# Walking the Interface of an Antibody Fv on an HPt Domain

## The two partners

The target was an HPt domain-containing protein from *Arthrobacter* sp. MN05-02, and the sequence used may be one domain of it. HPt domains are known for relaying phosphate groups in bacterial signalling.

Target: MSFLVTFTSLLGPRIARIEAAFTDKDREELITALLSLHASSTMAGAQRLQATTTHALAAEPIEDQTPGPLLEQLAAEAREFEDAARAYLQDEGVPTRTPGV

The binder was an antibody Fv, a heavy-chain variable domain (VH) paired with a light-chain one (VL). Residues are numbered sequentially along each chain, not by an antibody scheme.

Starting design (VH and VL): VH: DVQLQESGPSLVKPSQTLSLTCSVTGDSINNPFLSWIRKFPGNRLEYMGYVLNKNRTRYNPSLKSRISITRDTSKNQYYLDLNSVTTEDTATYYCANIGLQYWGQGTLVTVSA VL: DIVLTQSPATLSVTPGNSVSLSCRASQSVDDELHWYQQKSHESPRLLIKFTSGLESGIPSRFSGSGSGTDFTLSINSVETEDFGMYFCQQSLYFPPTFGGGTKLEIK

The two are predicted to dock like this:
Amino acid sequence: MSFLVTFTSLLGPRIARIEAAFTDKDREELITALLSLHASSTMAGAQRLQATTTHALAAEPIEDQTPGPLLEQLAAEAREFEDAARAYLQDEGVPTRTPGV
Amino acid sequence: DVQLQESGPSLVKPSQTLSLTCSVTGDSINNPFLSWIRKFPGNRLEYMGYVLNKNRTRYNPSLKSRISITRDTSKNQYYLDLNSVTTEDTATYYCANIGLQYWGQGTLVTVSA
Amino acid sequence: DIVLTQSPATLSVTPGNSVSLSCRASQSVDDELHWYQQKSHESPRLLIKFTSGLESGIPSRFSGSGSGTDFTLSINSVETEDFGMYFCQQSLYFPPTFGGGTKLEIK
């Protein structure tokens, strides 16, 4: 139950970890950050995030792919999921927190 | 659902190469990641490494000079080679998918003279 | 490598009672702590992902909590099918590492 709330609250930090790994050109950290988002998205049923991270993991060399479009797509998919999750939790009567606090 | 099955010899002599195959079946769209894990006598689990698409790998440093993990994506098969084995490599070997969500049944490999 | 210390090593319980199993990490693993059950002659079975995420098909009597370095797996009203080994695993840092396990046995 609380997994959905925790997953959603961690989307921002997970995407930031990916961005930092690109900035640092840290291949091993980038793979780890992408796998972390991929695995948690799979668990949450966030199919678009899962698919996007799968494609990112396929790049070779992974650290040389263009990060801007990937990061924009991940951010957009995260916002889309957050909105859907918030609506679902409100319909089930589960309290939700305002993002950004 | 994804199904994984390990296959290979159950007995290997010291100094030889341990070679195992993991066959993956089921609906595993866009899941290029496979891991090998082993469980020693006494319940200690050790992550051995992974392979992604295009044979991109990362290995546990404890095994780096001895381990090779490869894949054949057209057959959905993944391979573990561990060279120069000793009796300390006696373990049950598992393959598992991304996130270690789905595991094979495991195969016991005994290294004995 | 991140060391995960599970306690107790063995936990004896009468079916119907509730138990808690502990996993402590040598440094923070954020929420990337997962729980597995392994029965004799079977492969590990994922129970809880990311501290508190119940895996599909796992009974709701299983729950996980904690953060950072201290994590708990709780089993409400233990059933006879729950006896076996339980392992925690972290995925924040490579290599992923496992705890030494807790054996849950009938009292």
């Amino acid at each position: 139950m609380s997994f959905l709330v925790t997953f959603t609250s961690l989307l921002g930090p997970r995407i930031a970890r990916i961005e930092a790994a690109f900035t640092d050109k840290d291949r091993e950290e980038l793979i780890t950050a992408l796998l972390s988002l991929h695995a948690s998205s799979t668990m949450a049923g966030a199919q678009r995030l899962q698919a996007t991270t799968t494609h990112a993991l396929a790049a070779e060399p992974i650290e040389d792919q263009t990060p801007g479009p990937l990061l924009e797509q991940l951010a957009a998919e995260a916002r889309e999921f957050e909105d859907a999750a918030r609506a679902y939790l409100q319909d089930e009567g589960v309290p939700t927190r305002t993002p950004g606090v | 659902d994804v199904q994984l099955q390990e296959s290979g010899p159950s007995l290997v002599k010291p100094s030889q190469t341990l070679s195992l195959t993991c066959s993956v079946t089921g609906d595993s769209i866009n899941n290029p990641f496979l891991s090998w894990i082993r469980k020693f006598p006494g319940n200690r689990l050790e992550y051995m490494g992974y392979v992604l698409n295009k044979n991109r790998t990362r290995y546990n440093p404890s095994l780096k000079s001895r381990i090779s993990i490869t894949r054949d994506t057209s057959k959905n098969q993944y391979y573990l080679d561990l060279n120069s084995v000793t009796t300390e490599d006696t373990a049950t070997y598992y393959c598992a998918n991304i996130g270690l969500q789905y595991w094979g049944q495991g195969t016991l490999v005994t290294v004995s003279a | 490598d991140i060391v995960l210390t599970q306690s107790p090593a063995t936990l004896s319980v009468t079916p119907g009672n509730s138990v808690s199993l502990s996993c402590r990490a040598s440094q923070s693993v954020d929420d990337e702590l997962h729980w597995y059950q392994q029965k004799s002659h079977e492969s590990p079975r994922l129970l809880i992902k990311f501290t508190s995420g119940l895996e599909s098909g796992i009974p709701s009597r299983f729950s996980g909590s904690g953060s950072g370095t201290d994590f708990t797996l709780s089993i409400n009203s233990v059933e006879t099918e729950d006896f076996g080994m339980y392992f925690c695993q972290q995925s924040l840092y490579f290599p992923p590492t496992f705890g030494g396990g807790t054996k849950l046995e009938i009292k």

Nothing here was tested in the laboratory: the structures and every effect on binding are a model's predictions.

## The site on the target

The modelled site was mostly helical and mixed greasy patches with charge. VL faced Phe3, Leu10, Arg14, Arg17, Ser36, Ala39, Ser40 and Met43 of the target. VH faced Arg27, Glu28, Thr32, Leu35 and the stretch from Leu57 to Ile62, which includes the acidic Glu60.

In the starting design, VL Asp31 and Glu32 formed salt bridges with target Arg14, and VL Phe50 lay against Phe3, Arg14, Ala39 and Ser40. On the other side, VH Arg58 paired with target Glu28, while VH Tyr50 and Ile98 rested on Leu35. Each new design below changed one or two residues of the parent, meaning the best design so far.

## Charged contacts of CDR-L1 and CDR-H2

The first design carried the substitution VL Glu32 to Lys. In the parent, Glu32 formed a salt bridge with target Arg14 and a hydrogen bond to Ser36. The new design was inferior by the score, so the starting design remained the parent. The model could not place Lys32 reliably, so its contacts cannot be read. A likely reason is charge: lysine would bring a positive group to a patch already rich in arginine.

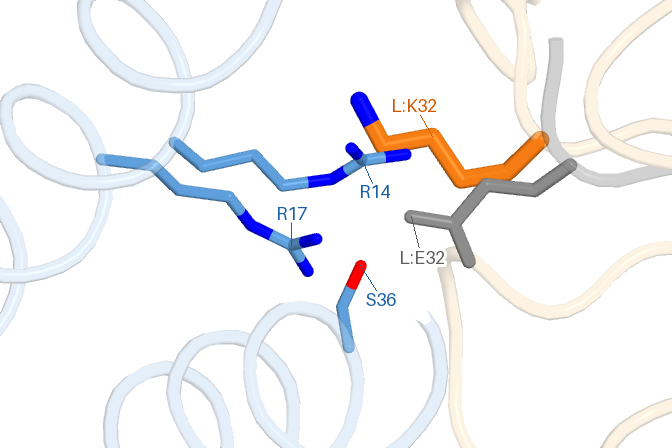
VL Glu32 to Lys, with the old side chain in gray, the new one in orange, and target Arg14, Arg17 and Ser36 in blue. Here and below, any dashes link polar atoms that lie close in one sampled model; the text goes by what most predictions agree on, which may be fewer bonds.

Next came two substitutions in CDR-H2, VH Arg56 to His and VH Arg58 to Glu. Arg56 had formed a salt bridge with target Glu60 and hydrogen bonds to the backbone of Leu57 and Ala59, though it also sat near the like-charged Arg27. Arg58 had bridged to Glu28 and hydrogen-bonded to Thr32. The pair was disfavored by the calculation, and the parent stayed. Neither new side chain had a dependable position. Glu58 would probably have repelled target Glu28, but the two changes were not separated.

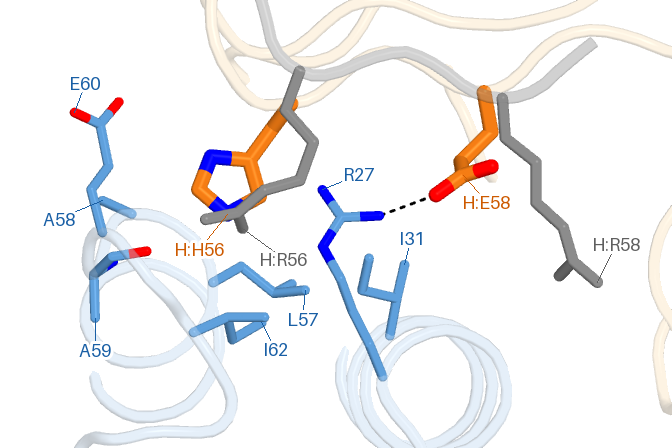
VH Arg56 to His and Arg58 to Glu, near target Arg27, Glu28's neighbor Ile31, and Leu57 to Ile62.

## The light-chain loops

The following design combined VL Phe50 to Thr with VL Gly53 to Trp. Phe50 had covered target Phe3, Arg14, Ala39 and Ser40, whereas Gly53 only grazed Phe3 and Met43. The combination was expected to reduce affinity and was set aside. The model gave no trustworthy placement for either residue. Threonine is smaller than phenylalanine and has no ring, so lost coverage is one plausible cause, with the share due to Trp53 unknown.

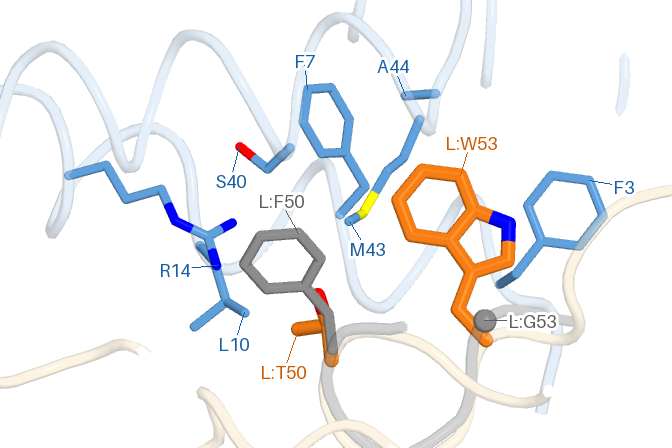
VL Phe50 to Thr and Gly53 to Trp, with target residues including Phe3, Arg14, Ser40 and Met43.

Another design joined VL Glu55 to Phe with VL Leu92 to Arg. Glu55 had little more than grazed target Met43, and Leu92 had offered only a hydrogen bond from its own backbone to Arg17. This design was far superior by the score and became the new parent. Phe55 now lay against Met43, while Arg92 formed a salt bridge with Glu29 and packed along Arg17 despite the like charge. VL Glu32 switched its salt bridge from Arg14 to Arg17. A greasy ring suits methionine better than a carboxylate does, and arginine suits glutamate, but which substitution mattered more was not tested.

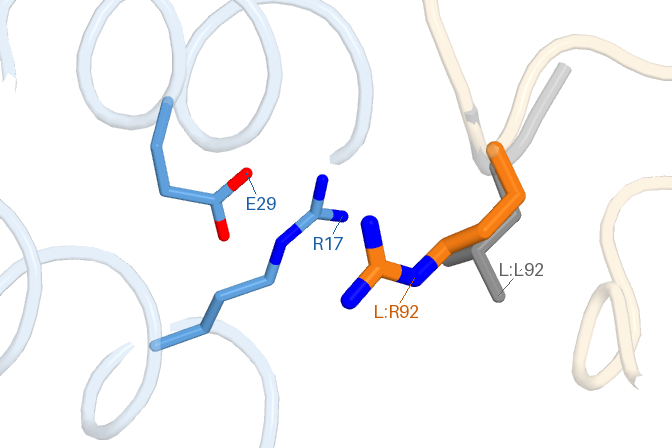
VL Leu92 to Arg, with target Arg17 and Glu29.

The design after that paired VL Glu32 to Gln with VL Leu54 to Trp. Glu32 now held the salt bridge with target Arg17 and the hydrogen bond to Ser36, and Leu54 merely brushed Met43. The calculation strongly disfavored this pair, and the parent was kept. Again, neither new residue could be placed with confidence. Glutamine is neutral and cannot form a salt bridge with arginine, which may explain part of the drop; bulky Trp54 may have added to it.

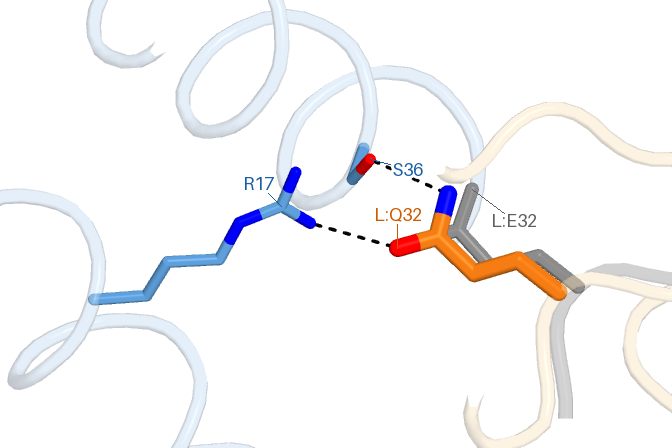
VL Glu32 to Gln, with target Arg17 and Ser36.

## CDR-H2 and the light-chain edge near Met43

Two small substitutions followed, VH Tyr50 to Phe and VL Gly53 to Ser. Tyr50 had packed against target Leu35, and Gly53 had skimmed Phe3 and Met43. The design was inferior by the score, leaving the parent in place. The contacts do not explain this: Phe50 still packed on Leu35, Ser53 settled against Phe3, and several neighboring VH residues even gained contacts.

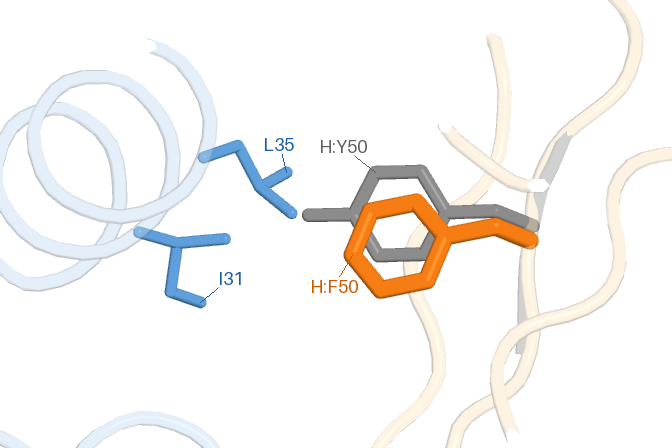
VH Tyr50 to Phe, with target Ile31 and Leu35.

One design made a single substitution, VH Arg56 to Thr. In the current parent, Arg56 hydrogen-bonded to the backbone of target Ala59 and packed on Ile62, but still lay close to the positive Arg27. The change was expected to enhance affinity, and this design became the parent. Thr56 formed a hydrogen bond with Arg27 and kept the contact with Ile62. Probably a neutral, polar side chain eased a clash of like charges.

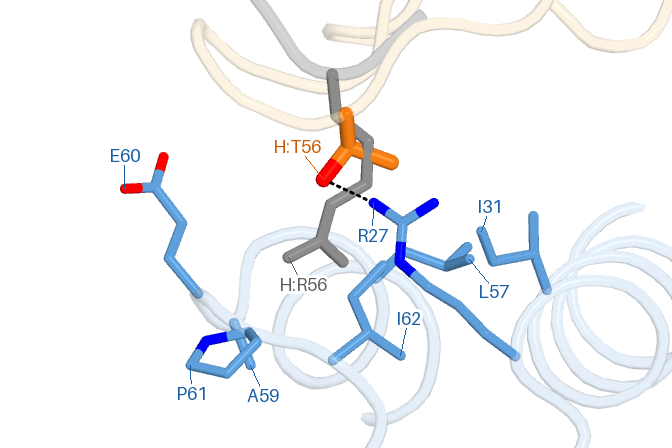
VH Arg56 to Thr, with target residues including Arg27, Ala59, Glu60 and Ile62.

A further design changed VL Leu54 to Thr and VL Phe55 to Ile. Leu54 had only skirted target Met43, while Phe55 had packed on it. Together they were disfavored by the calculation, and the parent was retained. Ile55 still reached Met43, and Thr54 lightly touched Phe3 and Met43. Elsewhere, VH Asn53 lost its hydrogen bond to the backbone of Ala58. Isoleucine lacks the flat ring of phenylalanine, which may have mattered, though the pairing leaves this open.

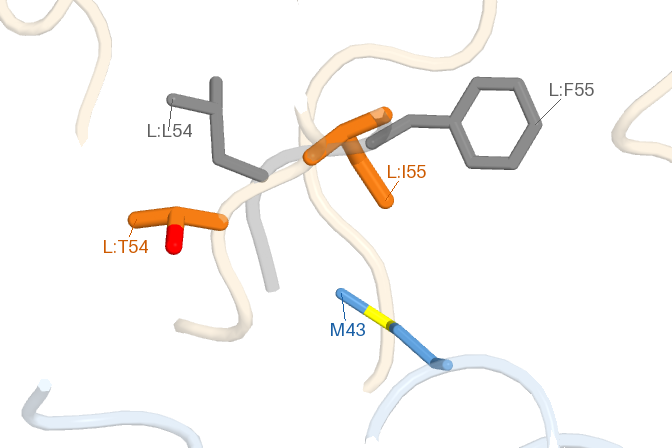
VL Leu54 to Thr and Phe55 to Ile, with target Met43.

## CDR-H1 and the neighboring loops

In CDR-H1, VH Phe33 to Tyr was made alone. Phe33 had packed on target Thr54 and Leu57. The score was essentially unchanged, and the parent was not replaced. Tyr33 touched Leu35 and Leu57 instead; other contacts were gained and lost around it, including the loss of a hydrogen bond from VH Asn55 to Glu60. The two aromatic residues seemed roughly interchangeable here.

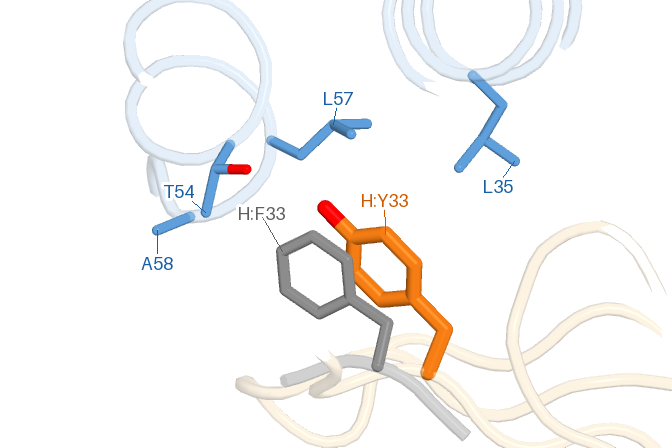
VH Phe33 to Tyr, with target Leu35, Thr54, Leu57 and Ala58.

VL Phe50 to Tyr was likewise made alone. Phe50 was packing on target Arg14, Ala39 and Ser40. The substitution was expected to reduce affinity sharply, so the parent stood. Tyr50 kept Ser40, gained Phe3 and hydrogen-bonded to the backbone of Ser36, but no longer packed on Arg14 or Ala39. The added hydroxyl may have suited this surface poorly, although the contacts alone do not account for so large a fall.

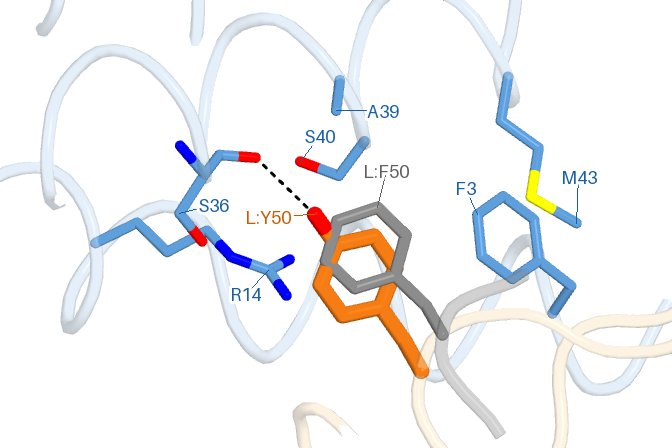
VL Phe50 to Tyr, with target residues including Phe3, Arg14, Ser36, Ala39 and Ser40.

A two-residue design then combined VH Thr56 to Val with VL Gly53 to Leu. Thr56 had been hydrogen-bonding to target Arg27 and packing on Ile62, and Gly53 was at the margin of Phe3 and Met43. By the score this was far inferior, and the parent was unchanged. Val56 made only passing contact with Arg27, Ile31 and Ala59, while Leu53 packed on Phe3 and Met43. Valine's side chain cannot hydrogen-bond, so the lost bond to Arg27 is a reasonable suspect, but Leu53 cannot be cleared.

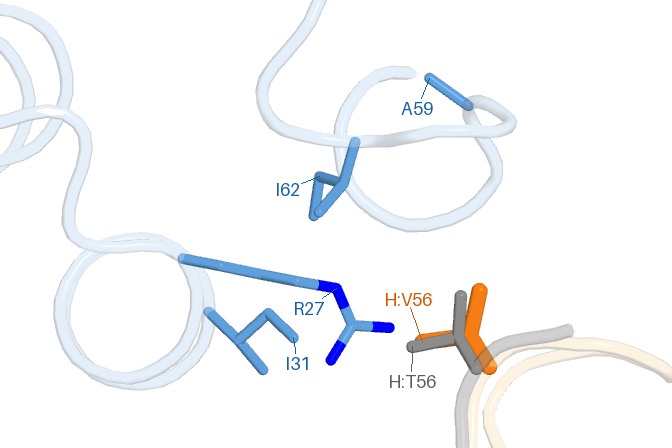
VH Thr56 to Val, with target Arg27, Ile31, Ala59 and Ile62.

## CDR-H3 and the edge at Glu60

The next design coupled VH Gly99 to Asp with VL Ser52 to Thr. Gly99 had no lasting contact with the target, and Ser52 just reached Phe3. The calculation favored the pair, which became the new parent. Asp99 hydrogen-bonded to target His38 and packed on Ala39, whereas Thr52 touched Phe3 as lightly as serine had. The polar contact with His38 may have helped, but neither substitution was tried alone.

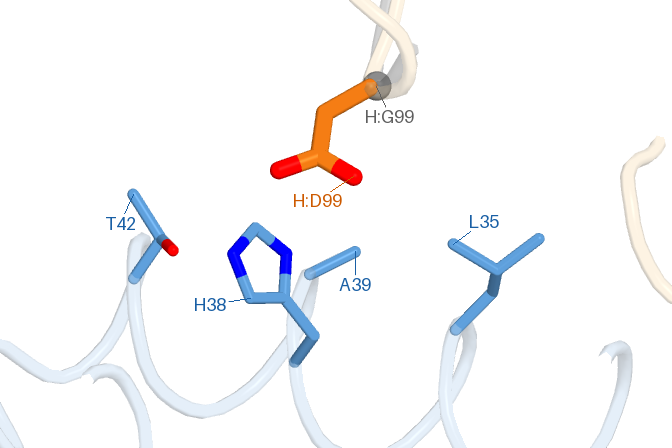
VH Gly99 to Asp, with target Leu35, His38, Ala39 and Thr42.

VH Lys54 to Glu came together with VL Thr51 to Val. Lys54 had only marginal contact with target Glu60, and Thr51 had none that lasted. The score barely moved, and the parent stayed. Both replacements behaved like the residues they replaced, which fits two positions at the fringe.

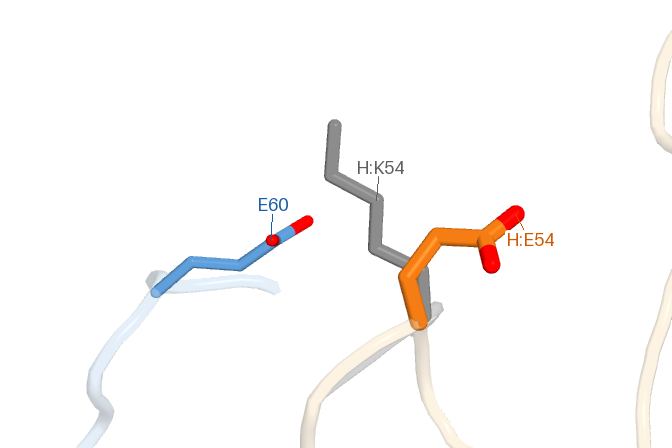
VH Lys54 to Glu, with target Glu60.

VH Asn55 to Glu was joined to VL Asp30 to Ser. Asn55 had hydrogen-bonded to target Glu60, while Asp30 had no steady partner. Predicted binding was about level, so the parent was kept. Glu55 packed on Glu60 in spite of the like charge, and Ser30 remained without a contact. Any repulsion was evidently small or offset in the model.

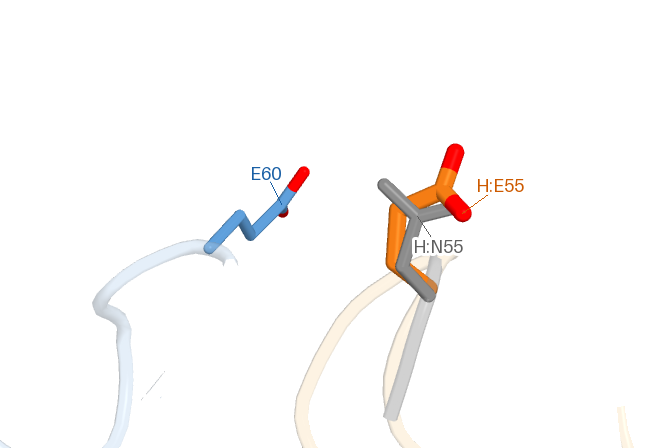
VH Asn55 to Glu, from the design that also changed VL Asp30, with target Glu60.

The same VH Asn55 to Glu was then combined with VL Thr51 to Val. The starting contacts were as before: a hydrogen bond from Asn55 to target Glu60, and nothing steady from Thr51. This design too was on a par with the parent, which was not replaced. Glu55 again lay against Glu60, and Val51 stayed clear of the target.

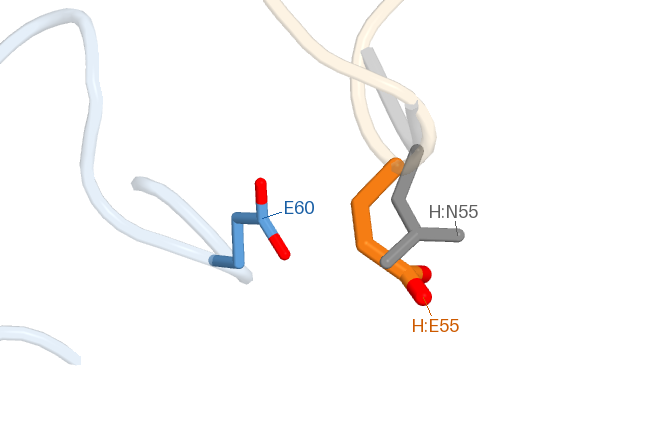
VH Asn55 to Glu, from the design that also changed VL Thr51, with target Glu60.

## CDR-H1 alongside its partners

Another pair was VH Asn30 to Thr and VL Phe50 to Val. Asn30 had lightly touched target His38, Gln50 and Thr54; Phe50 had packed on Arg14, Ala39 and Ser40. The design was expected to reduce affinity, and the parent remained. Thr30 lost its contacts, Val50 only grazed Phe3, Arg14 and Ser40, and VH Arg58 lost its hydrogen bond to Thr32. Valine is smaller than phenylalanine and probably covered less of the surface.

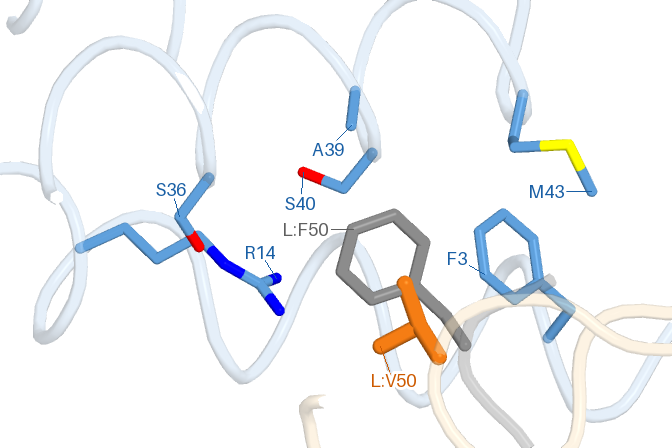
VL Phe50 to Val, with target residues including Phe3, Arg14, Ala39, Ser40 and Met43.

VH Phe33 to Tyr returned, this time with VH Arg58 to Tyr. Phe33 had packed on target Thr54, Leu57 and Ala58, and Arg58 had held its salt bridge with Glu28 and hydrogen bond to Thr32. The pair was inferior by the score and was not carried forward. Tyr33 made weaker contact with the same three residues, and Tyr58 still packed on Glu28 but without the salt bridge. Since Tyr33 alone had been nearly neutral in an earlier parent, the loss of arginine's charge is the likelier cause.

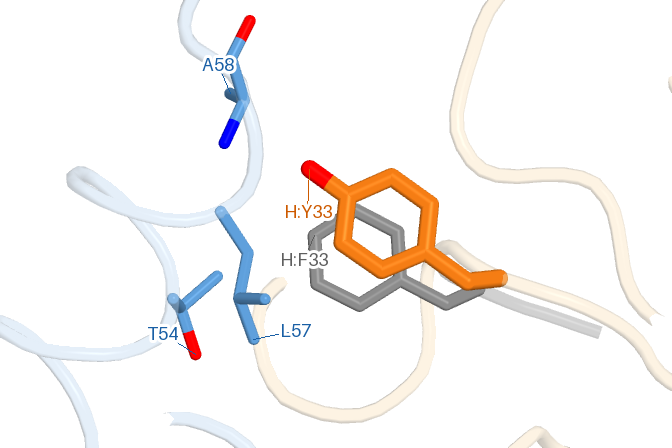
VH Phe33 to Tyr, with target Thr54, Leu57 and Ala58.

## The assembled interface

The best design overall was therefore the parent that had gained VH Asp99 and VL Thr52. It differed from the start by VH Arg56 to Thr and Gly99 to Asp, and by VL Ser52 to Thr, Glu55 to Phe and Leu92 to Arg. It was far superior to the start by the score, and its interface was modelled with confidence.

Final design (VH and VL): VH: DVQLQESGPSLVKPSQTLSLTCSVTGDSINNPFLSWIRKFPGNRLEYMGYVLNKNTTRYNPSLKSRISITRDTSKNQYYLDLNSVTTEDTATYYCANIDLQYWGQGTLVTVSA VL: DIVLTQSPATLSVTPGNSVSLSCRASQSVDDELHWYQQKSHESPRLLIKFTTGLFSGIPSRFSGSGSGTDFTLSINSVETEDFGMYFCQQSRYFPPTFGGGTKLEIK

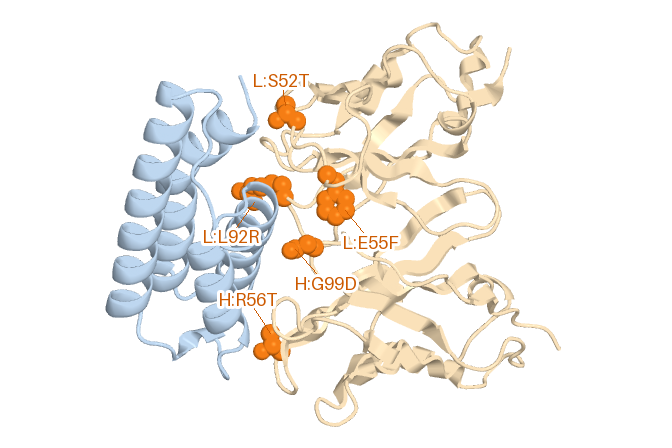
The whole final complex, with the target in pale blue, the binder in pale orange, and the side chains that differ from the start as orange spheres.

## What this target wants from a binder

On the light chain, the predictions favor an acid at position 32, facing target Arg14 and Arg17: lysine alone was worse, and glutamine was far worse in a pair. They favor phenylalanine at 50, where tyrosine alone fell sharply and threonine and valine sat in losing pairs. Phe55 against Met43 and Arg92 beside Arg17 and Glu29 arrived together, so they are best kept together. Changes at Gly53 and Leu54 appeared only in losing pairs, which is a reason for caution, not proof.

On the heavy chain, position 56 near target Arg27 favored a small, polar, neutral residue: threonine beat arginine, while histidine and valine lost in pairs. Arg58 is worth keeping opposite Glu28, and Tyr50 over Leu35, though both were tested only in pairs. Position 33 wants an aromatic residue, on the evidence of phenylalanine and tyrosine alone. Asp99 near His38 looks useful, with its share of the credit unsettled.

Positions 54 and 55 of VH, near Glu60, tolerated glutamate in the pairs tried, so they offered little leverage. The main things to avoid are extra positive charge near Arg14 and Arg17, loss of the ring at VL 50, and loss of the positive charge opposite Glu28.